Biochemist: The target is a YolD-like family protein from Bacillaceae: MVQDRGSIKWTSLMLPEHVELLKSIWTEDTKVKKPLLDEQELELINSRLMEAYQHKQPIQITYYKHAQLVEAKGIIKKLEQHNSKVFIKKPGGDLIAINFYDICSVN

The starting binder is an antibody Fv, numbered sequentially along each chain: VH: EVQLQQSGTVLARPGASVKMSCEASGYTYTFSSIHWLKKRPGQGLEWIGTILLLLNDPSYNQRFKGKAKLTAVTSTSTAYMELSSLTNEDSAVYYCTRRIVTEDGDIIGVYWGQGTTLTVSS VL: DIQMTQTTSSLSASLGDRVTISCRASQDISNELTWYQQKPDGTVKLLIYYASRLQSGVPSRFSGSGSGTDYSLTISNLEQEDVANYFCQQTNSDVVTFGGGTKLEIK

Where does it sit?

Structural biologist: On lysine-rich target strands that carry hydrophobic F87 and L95 and acidic D94, beside a loop at P91 and G92. All structures and outcomes here are computed, so real binding may differ.

Biochemist: The first mutant has heavy-chain F31Q, D57H and E103D. F31 rests on target F87 and L95, D57 salt-bridges target K77 and K89, and E103 grazes target K85 and A97. Is it an upgrade?

Structural biologist: No, a large predicted downgrade, with no reliable pose. Losing both aromatic packing and a negative charge may explain it.

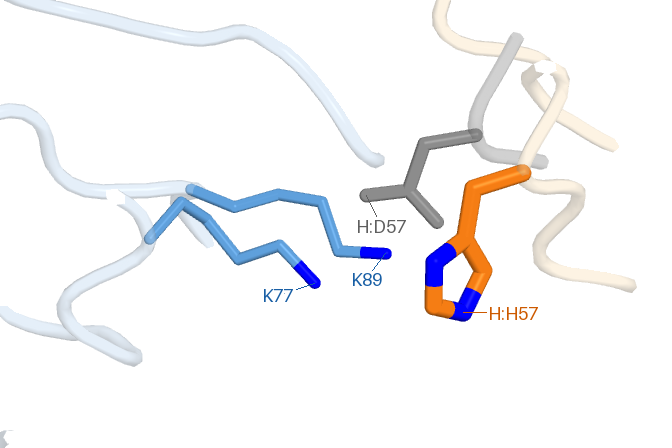
Heavy-chain D57H in the earlier pose, with the old side chain gray, the new orange, and target K77 and K89 blue. Throughout, dashed lines are the polar contacts of just the one model drawn; the text follows the consensus of the predictions, so the two can differ.

Biochemist: Categorise heavy-chain L55K and D57S with light-chain S93A. Besides D57's bridges, L55 brushes target L95, and S93 the target loop.

Structural biologist: Strongly affinity-reducing, in the prediction. No convincing complex forms, perhaps because the binder becomes more positive beside target lysines.

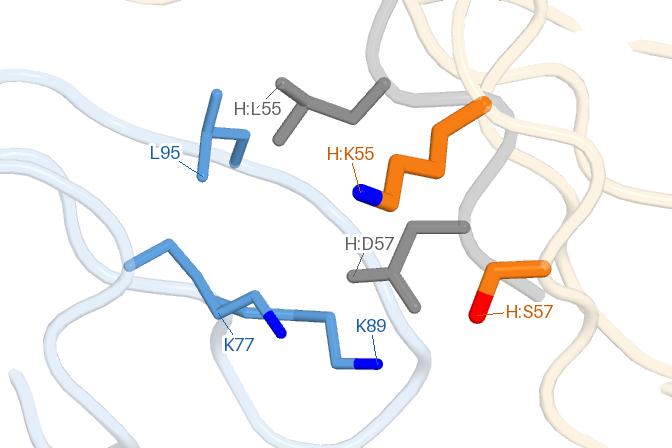
Heavy-chain L55K and D57S in the earlier pose, with target K77, K89 and L95.

Biochemist: Does heavy-chain L52F, S59L and D106E gain or lose affinity? L52 contacts target K89, D94 and L95, S59 hydrogen-bonds target K89, and D106 engages target K65 and H66.

Structural biologist: It is expected to lose heavily. Its placement is uncertain, but larger side chains may crowd target K89.

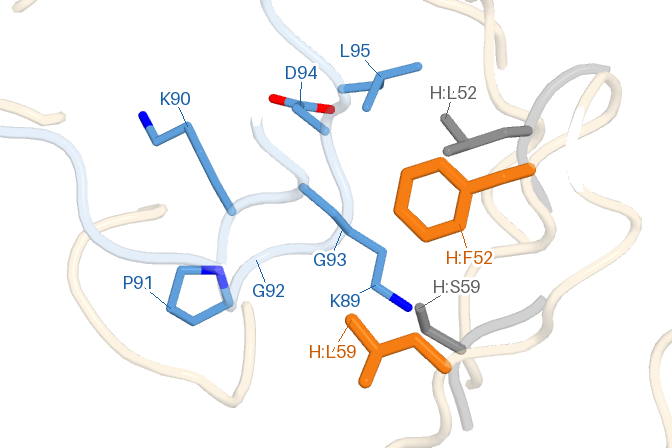
Heavy-chain L52F and S59L with target K89 through L95.

Biochemist: Does heavy-chain P58I with light-chain D94L and V95P improve affinity? P58 grazes target K89, light-chain D94 skims the target loop, and V95 has no lasting contact.

Structural biologist: Yes, predicted affinity improves, making this the incumbent, the design we build on. The pose shifts, and light-chain L94 lies against target G92 and G93, with a backbone hydrogen bond to P91. Heavy-chain S33 and H35 lose their hydrogen bonds to target D94. Leucine may cover the target's glycines better than a charged aspartate, though I58 and P95 could contribute indirectly.

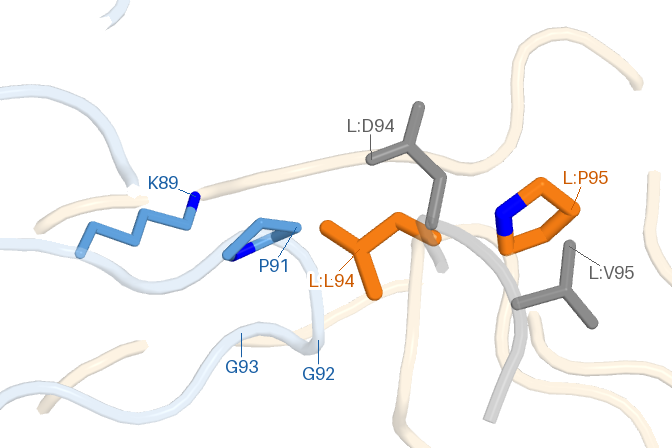
Light-chain D94L and V95P with target K89 and P91 through G93.

Biochemist: With heavy-chain V110T and light-chain N92Y, would binding remain the same? V110 lacks steady contact, and N92 brushes the target loop.

Structural biologist: No, modelled binding falls sharply. Y92 only grazes target K73 and P91, and light-chain L94 loses its backbone bond. Either swap might disturb the hold on that loop.

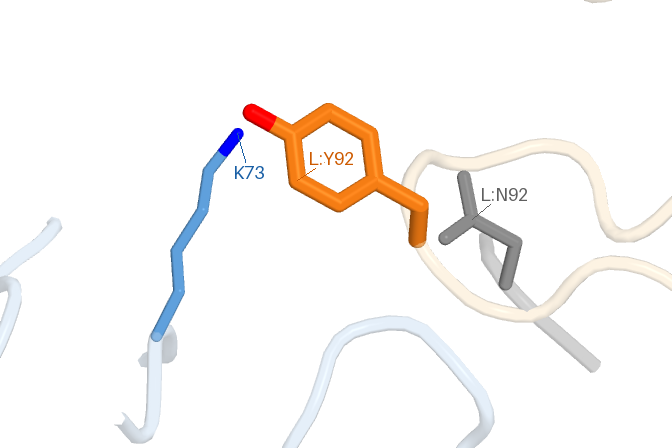
Light-chain N92Y with target K73.

Biochemist: Is heavy-chain L55P and G105S with light-chain N92Y a gain or a loss? L55 leans on target K78 and L95, G105 skims target I96, and N92 the loop.

Structural biologist: Seemingly a severe loss, with no dependable pose predicted. Proline might distort its own loop, but its effect isn't isolated.

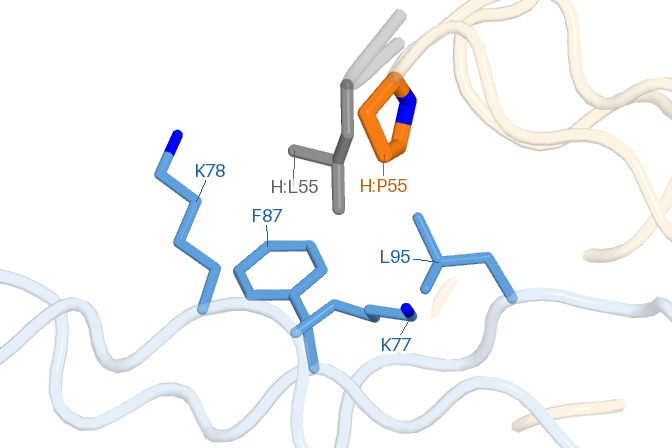
Heavy-chain L55P with target K77, K78, F87 and L95.

Biochemist: Are heavy-chain T30D and I107K an upgrade? Neither old residue steadily touches the target.

Structural biologist: Yes, a predicted upgrade, and both are kept. Neither new residue makes lasting contact, although light-chain N92 gains a backbone bond to target G92. The contacts don't clearly explain the improvement.

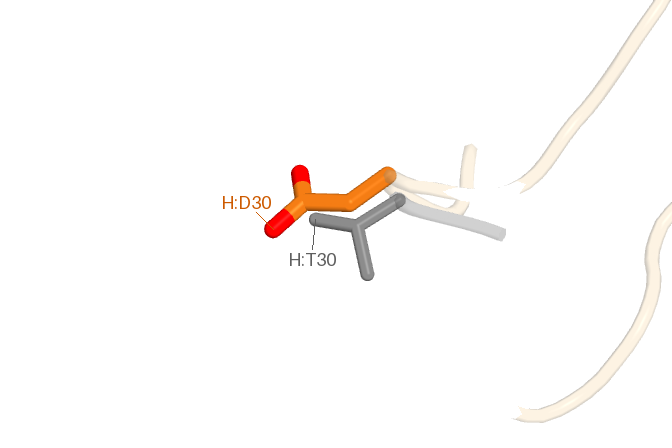
Heavy-chain T30D, with no target residue close enough to draw.

Biochemist: Categorise heavy-chain L55Y, V101I and G105D. L55 now meets target K77 and L95, V101 rests on target D94, and G105 grazes target I96.

Structural biologist: Predicted to be sharply affinity-reducing. The pose moves: Y55 leaves target L95, I101 meets target L95 and I96, and heavy-chain F31 loses target I96 and A97. Added bulk may displace the binder.

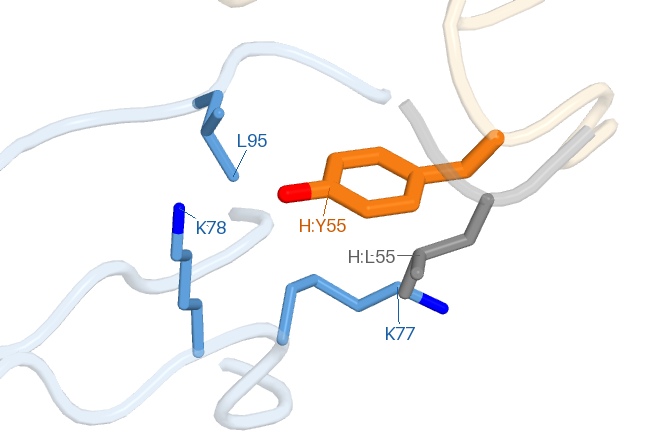
Heavy-chain L55Y, the old binder overlaid on the new pose, with target K77, K78 and L95.

Biochemist: Does heavy-chain Y29S and G109E with light-chain N92Y gain or lose affinity? Only N92 has a steady contact, its backbone bond to target G92.

Structural biologist: It gains predicted affinity and becomes the incumbent. Y92 keeps that bond, while S29 and E109 make no stable contact. Heavy-chain D30 now bridges target K78 and meets F87, possibly outweighing packing lost by heavy-chain L54. N92Y's earlier setbacks may therefore reflect its companion swaps or surroundings.

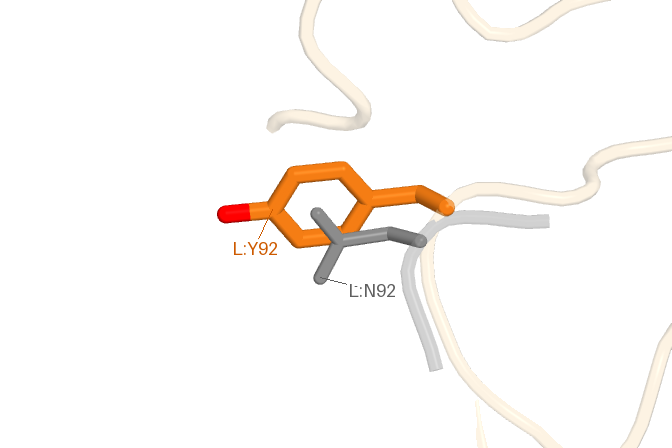
Light-chain N92Y, with no target residue close enough to draw.

Biochemist: Would binding stay the same with heavy-chain R99I and G105V? R99 salt-bridges target D94, and G105 brushes target I96.

Structural biologist: No, it is expected to plunge. No trustworthy pose emerges, plausibly because target D94 loses its positive partner.

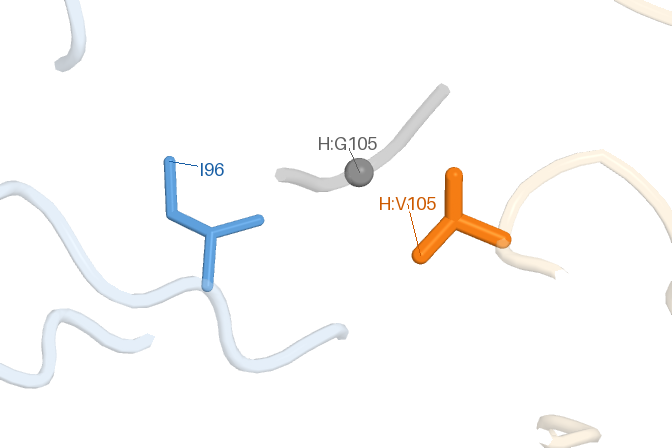
Heavy-chain G105V in the earlier pose, with target I96.

Biochemist: Gain or loss for heavy-chain R99T and D104I with light-chain Y50W? R99 pairs with target D94, D104's backbone bonds to target K65, and Y50 grazes target K90.

Structural biologist: Seemingly a large loss, without a settled prediction of the complex. Threonine cannot replace arginine's charge, though the other swaps may also hurt.

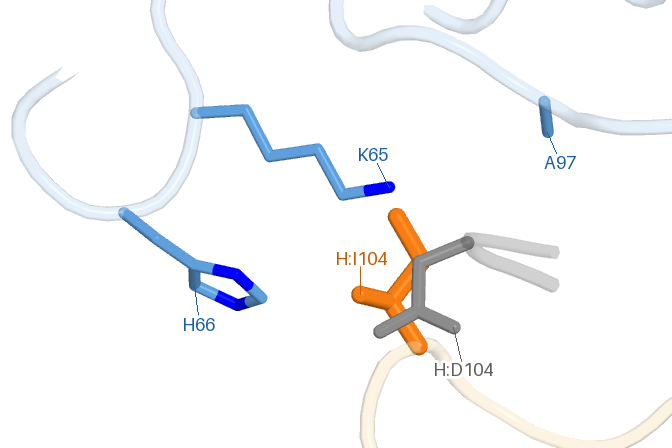
Heavy-chain D104I in the earlier pose, with target K65, H66 and A97.

Biochemist: Is heavy-chain F31L with light-chain S93N an upgrade? F31 spans target F87, L95, I96 and A97, while S93 skims the target loop.

Structural biologist: No, a computed downgrade. L31 reaches only target F87 and L95, N93 remains marginal, and heavy-chain D30 loses its contacts. Leucine is probably too small for this patch.

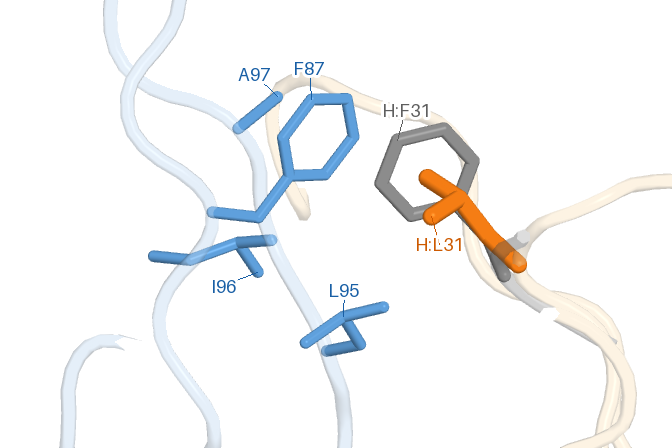
Heavy-chain F31L with target F87, L95, I96 and A97.

Biochemist: Categorise heavy-chain D30I, D57A and G105L. D30 bridges target K78, D57 bridges target K77 and K89, and G105 grazes target I96.

Structural biologist: Strongly affinity-reducing in the model, which cannot place it reliably. Removing the acids facing those lysines is a likely cause.

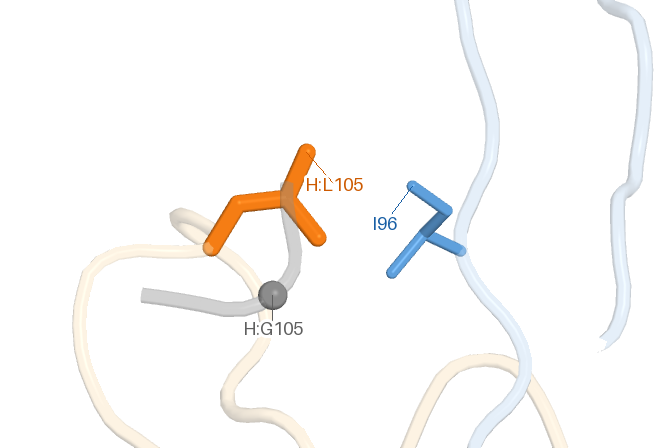
Heavy-chain G105L in the earlier pose, with target I96.

Biochemist: Does heavy-chain D57Y and D106Y with light-chain S93T gain or lose affinity? D57 pairs with target K77 and K89, D106 with target K65, and S93 brushes the loop.

Structural biologist: It loses much of its predicted affinity, and the pose is unresolved. Tyrosines presumably cannot make up for the salt bridges.

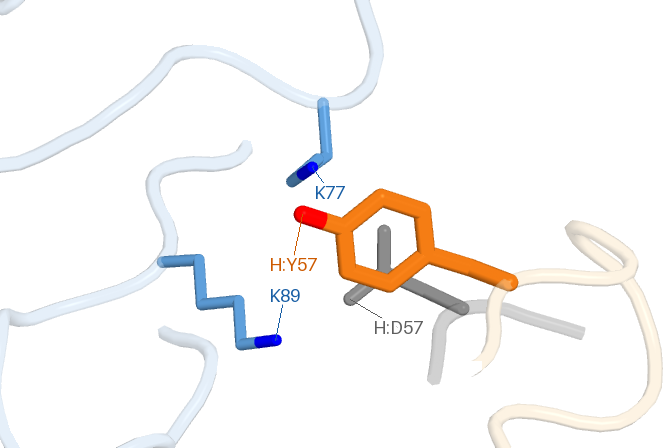
Heavy-chain D57Y in the earlier pose, with target K77 and K89.

Biochemist: Do heavy-chain L52I and L55P improve affinity? Both leucines touch target L95, with L52 also against target K89 and L55 against K78.

Structural biologist: No, predicted affinity drops. Both replacements keep target L95 but lose the lysines, and heavy-chain D30 disengages. Leucine's shape may better reach the lysines' hydrocarbon stems.

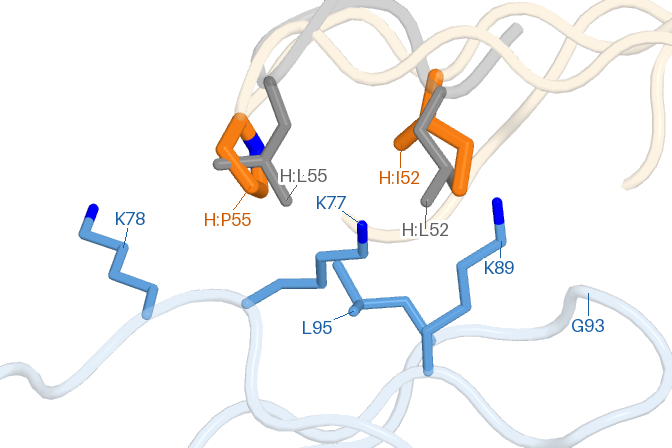
Heavy-chain L52I and L55P with target K77, K78, K89, G93 and L95.

Biochemist: Would binding remain the same with heavy-chain R99F and E103S plus light-chain S93R? R99 bridges target D94, E103 bridges target K85 and bonds to A97's backbone, and S93 skims the loop.

Structural biologist: No, computed binding decreases greatly, leaving no credible pose. Lost charge pairs probably contribute, and target lysines may repel the new arginine.

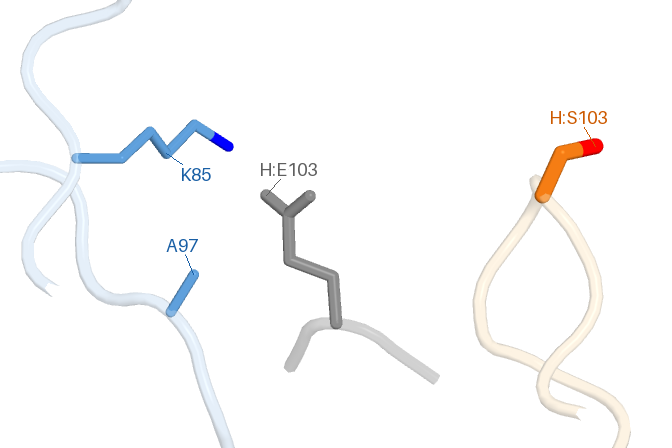
Heavy-chain E103S in the earlier pose, with target K85 and A97.

Biochemist: Which design comes out best?

Structural biologist: The incumbent carrying heavy-chain Y29S, T30D, P58I, I107K and G109E with light-chain N92Y, D94L and V95P. It is predicted to bind far better than the start, with a confidently modelled interface: VH: EVQLQQSGTVLARPGASVKMSCEASGYTSDFSSIHWLKKRPGQGLEWIGTILLLLNDISYNQRFKGKAKLTAVTSTSTAYMELSSLTNEDSAVYYCTRRIVTEDGDKIEVYWGQGTTLTVSS VL: DIQMTQTTSSLSASLGDRVTISCRASQDISNELTWYQQKPDGTVKLLIYYASRLQSGVPSRFSGSGSGTDYSLTISNLEQEDVANYFCQQTYSLPVTFGGGTKLEIK

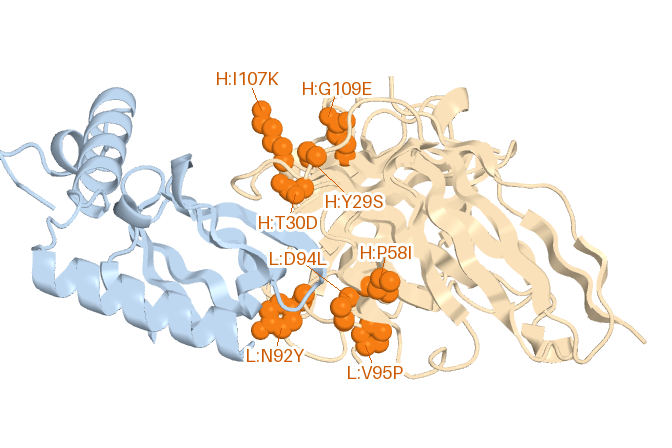
The final complex, target pale blue and binder pale orange, with changed side chains as orange spheres.

Biochemist: What does this target want from a binder?

Structural biologist: The predictions favor hydrophobic packing surrounded by matched charges. On the heavy chain, aromatic F31 covers target F87 and L95 through A97, while leucines 52 and 55 meet target L95 and nearby lysines. Heavy-chain acids pair with the target's lysines: D30 with K78, D57 with K77 and K89, E103 with K85, and D106 with K65. Heavy-chain R99 supplies the positive charge for target D94.

On the light chain, E32 pairs with target K90, while Y92 and hydrophobic L94 hold the target loop through backbone bonds and leucine packing.

The predictions discourage neutralising heavy-chain D57 or R99, shrinking F31, or replacing L52, L55 or G105. Those swaps always come with others, so each position's share remains an inference.